How does a small helical protein grip a surface that mixes charged side chains with only modest patches of hydrocarbon? That is the problem posed by this largely helical site on UPF0234 protein CIG1485E_1561, where burying a charge without a partner can cancel the benefit of a snug fit. All structures and outcomes here are predictions from models, and none has been checked by experiment.

Target sequence: MADEHSFDISASVDLMEVKNAIETSKKEVGSRFDFKGLKAEIDLNEKDKTITLLSSSDSKIDALKDIVISKLIKRDIPPVAITELKRENASGANTKCTLKLNDTLDSNNAKKITKAIKDEKLKVNASIRGEEVRVTSKSIDELQAVIKLVKGLNLELPLSFRNLK

Starting minibinder, 85 residues: MSRRRIDDDELERHMRRFREAADQLARRTRNGSSADRMLVQYFQQRGERIMAAERRRRRRGGRRDVDNEAFEIFYDYLQILAESF

Modelled complex:
Amino acid sequence: MADEHSFDISASVDLMEVKNAIETSKKEVGSRFDFKGLKAEIDLNEKDKTITLLSSSDSKIDALKDIVISKLIKRDIPPVAITELKRENASGANTKCTLKLNDTLDSNNAKKITKAIKDEKLKVNASIRGEEVRVTSKSIDELQAVIKLVKGLNLELPLSFRNLK
Amino acid sequence: MSRRRIDDDELERHMRRFREAADQLARRTRNGSSADRMLVQYFQQRGERIMAAERRRRRRGGRRDVDNEAFEIFYDYLQILAESF
């Protein structure tokens, strides 16, 4: 009888590496002349998995965000690992920006994956299992086609393909 | 802080500086790590998005919301990255 093969699709971020990137980001901000004497704060909330940026203008917020992203990249954390949730006015004519770590595969993205697989008519079974999508097939070639298809969706998540068996 | 508009000469100057910095970074990272190449790609894409947004605003005749300070901070950061390689 034909053997079945499977793998799981998920998203993940190494929180310790994020913490290290934030500490490096704070050091760079402290040494830069363009932030001297200005509000420029970067805070990681590990429980909420958010990064908060506080500065005096949208352009300075964008500069802080660029610093954070560059330090994440140096630790092999891609830019898709964070999403800007909101940007709002704060006291003292400051701007506050909240970034969320994209370390889970949410239901909307999981549905995009299963829909794309269904629309491509690949001979696989894809099911949403909590924060993962399980893909099964009798054919390894079909599973590899799924991986190629899903990577080609360019979802804004740090995708992981695990447990191939 | 008040936002400043940039004129056509300033925009062209920023675009030229961006292209020069991007070429320099690409040459310096050809043999670099995957992280170095990802940094270059990120900042190239960010610069292209800024330029595309500004061109859309000018085509519409609307006031630009991104000020000259944002362009200068961005290009100074690109120069620092290029010097690190």
């Amino acid at each position: 009888m034909a053997d079945e093969h499977s793998f799981d699709i998920s998203a993940s971020v190494d929180l310790m590496e994020v913490k290290n990137a934030i500490e490096t980001s704070k050091k760079e901000v402290g040494s830069r002349f363009d932030f001297k004497g200005l509000k420029a704060e970067i805070d990681l909330n590990e429980k909420d998995k958010t990064i908060t940026l506080l500065s005096s203008s949208d352009s300075k917020i964008d500069a802080l965000k660029d610093i954070v992203i560059s330090k994440l990249i140096k630790r092999d954390i891609p830019p898709v690992a964070i999403t800007e949730l909101k940007r709002e006015n704060a006291s003292g004519a400051n701007t506050k920006c909240t970034l969320k770590l994209n370390d889970t595969l949410d239901s909307n993205n999981a549905k995009k994956i299963t829909k794309a697989i269904k629309d491509e008519k690949l001979k696989v079974n894809a099911s949403i299992r909590g924060e993962e999508v399980r893909v099964t097939s009798k054919s390894i070639d079909e599973l590899q086609a799924v991986i190629k298809l899903v990577k080609g969706l360019n979802l804004e998540l740090p995708l992981s393909f695990r447990n191939l068996k | 802080m008040s936002r400043r508009r940039i004129d056509d000469d300033e925009l062209e100057r920023h675009m030229r500086r961006f292209r020069e910095a991007a070429d320099q970074l690409a040459r310096r990272t050809r043999n670099g790590s995957s992280a170095d190449r990802m940094l270059v790609q990120y900042f190239q894409q960010r610069g292209e998005r800024i330029m595309a947004a500004e061109r859309r605003r000018r085509r519409r005749g609307g006031r630009r919301d991104v000020d000259n300070e944002a362009f200068e901070i961005f290009y100074d950061y690109l120069q620092i990255l290029a010097e690190s390689f």

At the start, the binder's second helix lays A35, M38, L39, Y42 and F43 over the region around target S70 and I73. Binder D36 forms a salt bridge with target K74, and binder R46 with target D62 and D66. From the third helix, E69 pairs with target K60 and Y77 hydrogen-bonds to target S70. Mutations always refer to the binder, and each design is built on and compared with the running best, initially this one.

What does S34G/R46L do to the starting design?

Result: It is a far poorer predicted binder and is dropped. The model cannot place it reliably, so its contacts are unknown. Leucine cannot replace R46's salt bridges to target D62 and D66, while glycine may loosen the helix at position 34, which only grazed target D76. Either could be responsible.

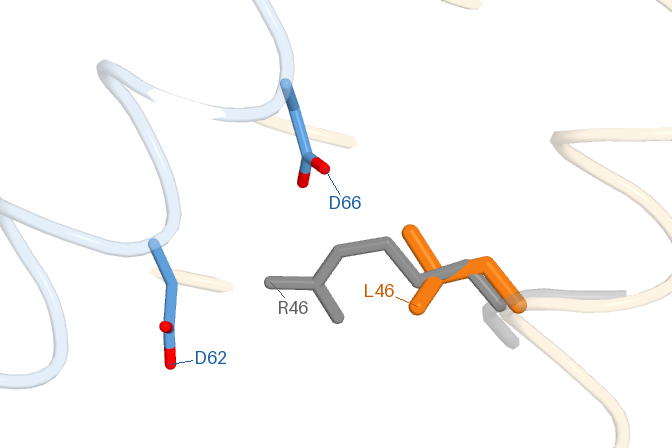
R46L beside target D62 and D66, with the old side chain in gray, the new one in orange and target residues in blue. The close-ups each come from a single predicted structure, whose polar contacts are dashed; only those that persist from model to model count as bonds in the text.

How does R46Y/D67S fare?

Result: This design also ranks far worse, with no dependable docking, and is discarded. Tyrosine can donate a hydrogen bond but brings no positive charge to the target's acidic pair. Binder D67, in a loop, had no lasting contact. Losing arginine is the likely common cause in both designs, though neither tests it alone.

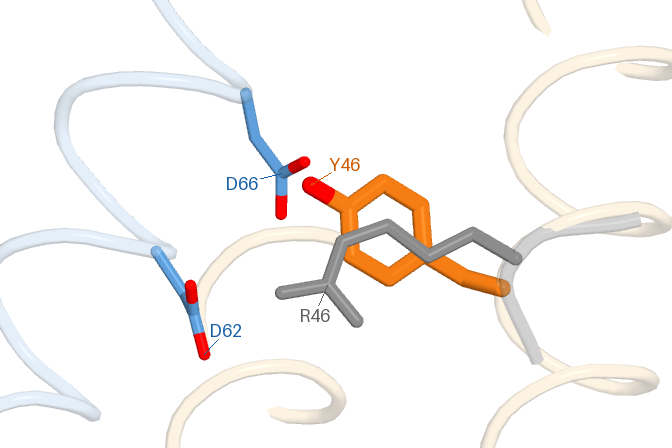
R46Y near target D62 and D66, with the variant laid onto the earlier design's pose.

What about A35L/A70V?

Result: The pair is predicted to weaken binding greatly and is not kept. Binder A35 rested against target I73, and binder A70 against target S59. Larger side chains may push the helices off the surface, but without a trustworthy pose neither clash can be confirmed.

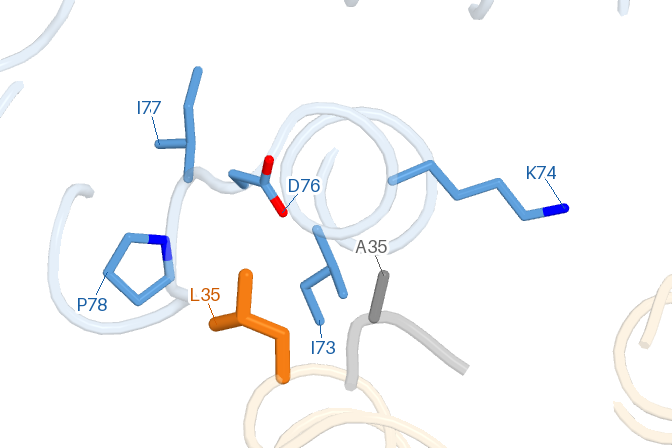
A35L near target I73, K74, D76, I77 and P78.

What happens with I73N alone?

Result: The ranking is about level, and the starting design stays. Binder I73 lay against target A63, whereas asparagine merely brushes target K60. Binder Y42 also loses its hydrogen bond to target D66, and binder R46 its salt bridge to target D62, so those particular bonds seem dispensable here.

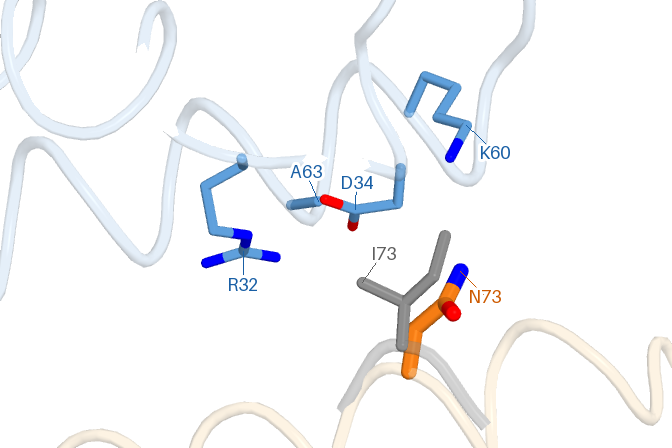
I73N among target R32, D34, K60 and A63.

Where does Y42M/D67T land?

Result: It comes out far behind in the prediction and is dropped. No reliable complex emerges. Binder Y42 covered target I69, I73 and P79 while hydrogen-bonding to target D66, and flexible methionine offers neither the flat ring nor the hydroxyl. Since the previous design tolerated losing that bond, the ring may matter more, although the loop mutation could contribute.

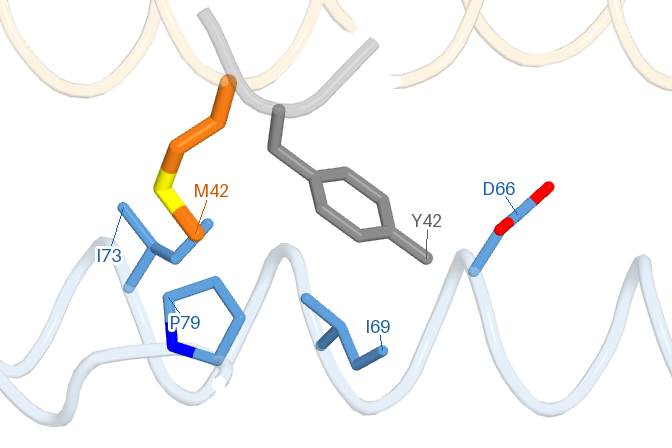
Y42M near target D66, I69, I73 and P79, with the variant laid onto the earlier design's pose.

What is the effect of E69H/D76N?

Result: This is a better predicted binder and becomes the running best. Histidine gives up the salt bridge to target K60 and only skims target S59 and D62. Binder D76 had no stable contact, but N76 hydrogen-bonds to target R32 and rests against target A63. Binder A35, E72 and Y75 also gain contacts with target K74, S59 and D34, respectively. A neutral amide may settle more easily than a carboxylate near the target's acidic residues.

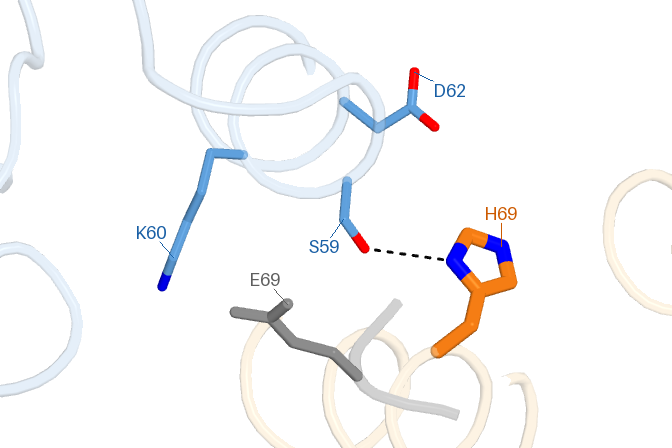
E69H beside target S59, K60 and D62.

And if H69E puts the glutamate back?

Result: The design outperforms the running best in silico and replaces it. The salt bridge to target K60 returns, a plausible source of the gain, and the pose shifts. Binder I73 now meets target K60 and binder Y77 meets target E28 and I67, while the contacts just gained by A35, E72 and Y75 disappear. Only D76N now separates this design from the start, so that mutation is favorable by itself.

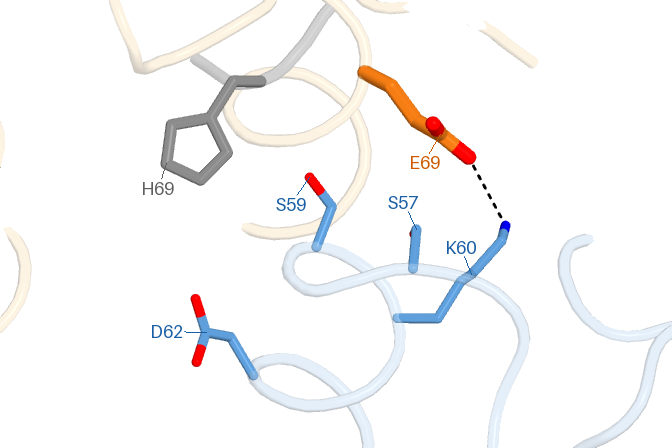
H69E near target S57, S59, K60 and D62.

How does L39H/L81N compare?

Result: It ranks far worse and is set aside. Binder H39 still lies on target S70 and I73, and both it and N81 form new hydrogen bonds to target S70. Binder Y77 trades its contact with target E28 for a bond to the backbone of target D66. Extra hydrogen bonds need not help: histidine may be too polar or rigid for this spot, and L81, which had no steady target contact, may have supported the binder's fold.

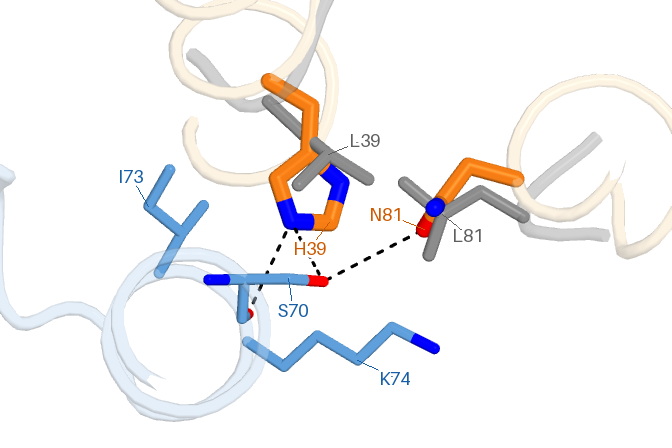
L39H/L81N near target S70, I73 and K74.

What follows from R3Y/I80S?

Result: The prediction is essentially unchanged, and neither mutation is kept. Binder Y3 lightly touches target S56, S57 and K60, where arginine had no regular partner. Serine at 80 gives up most of isoleucine's contact with target R32. Binder D67 gains bonds to target S57 and K60, while binder I73 leaves K60 and binder Y77 leaves target D66. Gains and losses may cancel.

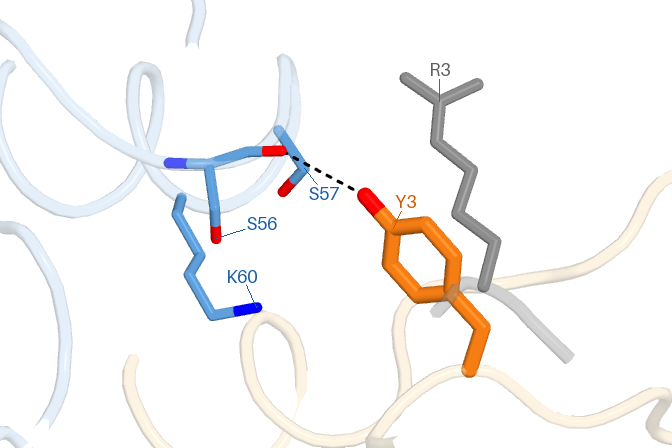
R3Y near target S56, S57 and K60, with the old binder laid onto the new pose.

What does Y77S/I80F bring?

Result: It comes out ahead in the prediction, and both mutations are carried forward. Binder Y77 had spread across target E28, R32, D66, I67 and S70, whereas serine simply hydrogen-bonds to R32. F80 keeps isoleucine's contact with target R32 and extends to E28. The backbone of binder I73 also bonds to target R32, and binder L39 and Y42 gain contact with target K74 and D66, respectively. Aromatic rings suit arginine's flat charged group, and shrinking residue 77 may make room for this arrangement, but the two effects cannot be separated.

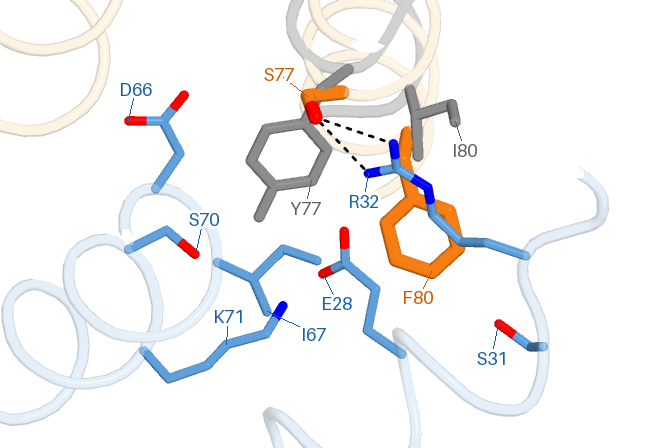
Y77S/I80F amid target E28, S31, R32, D66, I67, S70 and K71.

How does T29V/I73N perform on this background?

Result: It ranks about the same, so the running best stands. Binder residue 29 stays clear of the target. N73 keeps the backbone bond to target R32 and exchanges isoleucine's contacts with target D34 and F35 for hydrogen bonds to target K60 and the S59 backbone. Binder E69 loses its salt bridge, and binder M38 leaves target P79. The new polar bonds may roughly repay these losses.

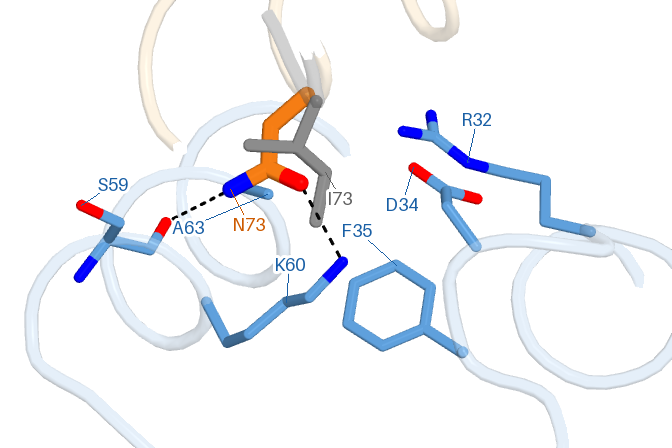
I73N among target R32, D34, F35, S59, K60 and A63.

What does S84E do?

Result: Predicted binding hardly moves, and the mutation is not adopted. Serine had no persistent contact. Glutamate forms a salt bridge with target K71 but also approaches the negative target E28, so attraction and repulsion probably offset each other.

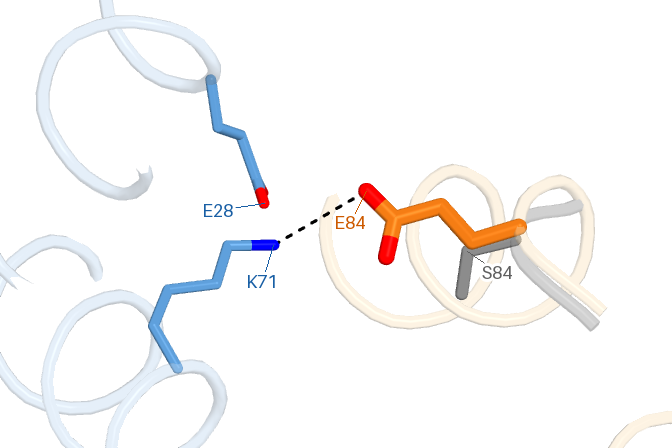
S84E near target E28 and K71.

What about L39V/I73N?

Result: The design ties approximately with the running best, which stays. Valine retains leucine's contacts with target S70, I73 and K74, and binder N73 again bonds to target S59 and K60. Binder A35 moves from target I73 to K74, and binder M38 leaves target I73 and P78. A smaller nonpolar residue at 39 appears to be tolerated.

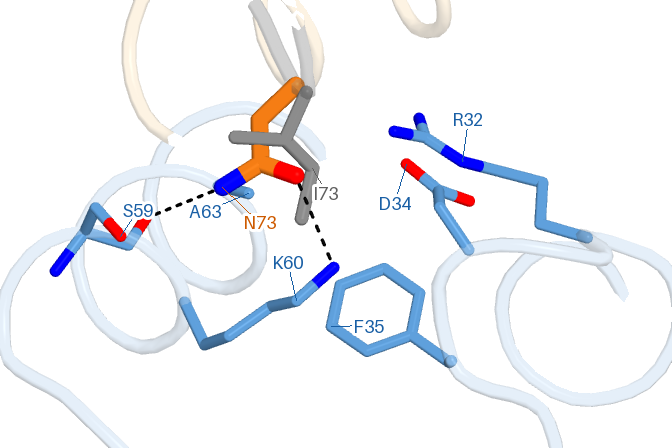
I73N, from the L39V/I73N design, among target R32, D34, F35, S59, K60 and A63.

Where does L39W/F85D rank?

Result: It underperforms badly in silico and is discarded. Tryptophan touches the same target residues as leucine and adds a hydrogen bond to target S70, but binder I73 loses contact with target D34 and F35. As with histidine, a bulky ring at 39 may disturb the fit. Binder residue 85 has no steady contact in either form, though its new charge could act indirectly.

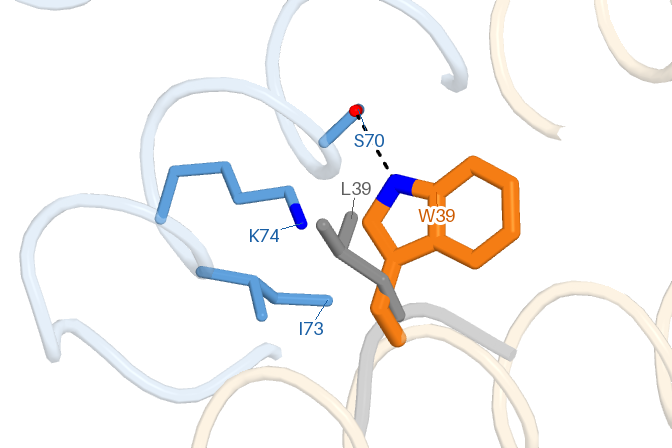
L39W against target S70, I73 and K74.

What is the outcome of M15H/L39V?

Result: The pair is predicted to strengthen binding and becomes the running best. Valine again covers target S70, I73 and K74, with the same changes at binder A35 and M38 as in L39V/I73N. Binder residue 15, in the first helix, has no regular target contact before or after. The contacts do not explain the gain, and because L39V made little difference alongside I73N, neither mutation can take sole credit.

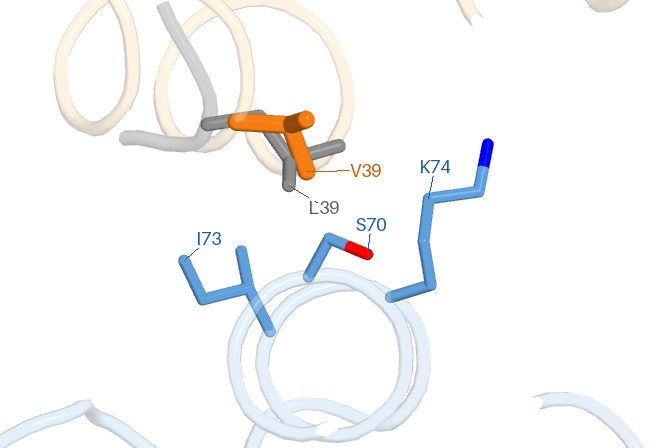
L39V against target S70, I73 and K74.

This design, carrying M15H/L39V/D76N/Y77S/I80F, is the best overall. It ranks far better than the start, and its interface is predicted with confidence.

Final sequence: MSRRRIDDDELERHHRRFREAADQLARRTRNGSSADRMVVQYFQQRGERIMAAERRRRRRGGRRDVDNEAFEIFYNSLQFLAESF

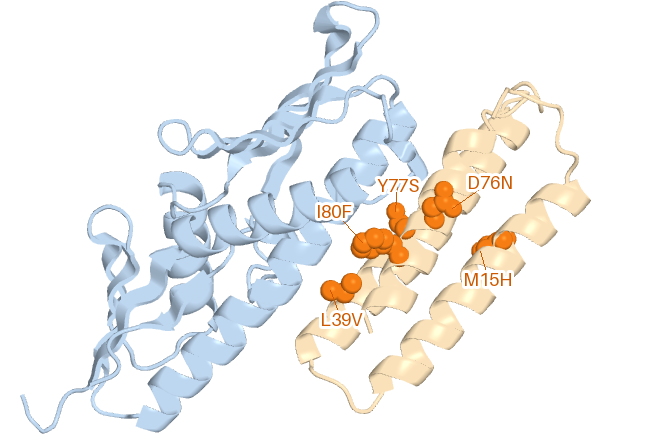
The final complex, with the target in pale blue, the binder in pale orange and side chains that differ from the start as orange spheres.

The predictions favor a binder that engages this target with two helices. On the second helix, they favor a compact nonpolar residue at 39 over target S70, I73 and K74, tyrosine at 42 beside target D66, I69 and I73, and arginine at 46 paired with target D66. Binder D36 and F43, facing target K74 and D66/S70 respectively, persist but were never varied.

On the third helix, they favor glutamate at 69 for target K60 and asparagine at 76, which ends up hydrogen-bonded to target D34. A small polar residue at 77 together with an aromatic at 80 suits target R32 and E28. Position 73 accepts isoleucine or asparagine, and an acid at 84 adds no clear benefit.

The changes to avoid, each seen only alongside another mutation, are removing the charge at 46 or the ring at 42, enlarging the alanines at 35 and 70 together, and placing a ring at 39, even one that gains a hydrogen bond.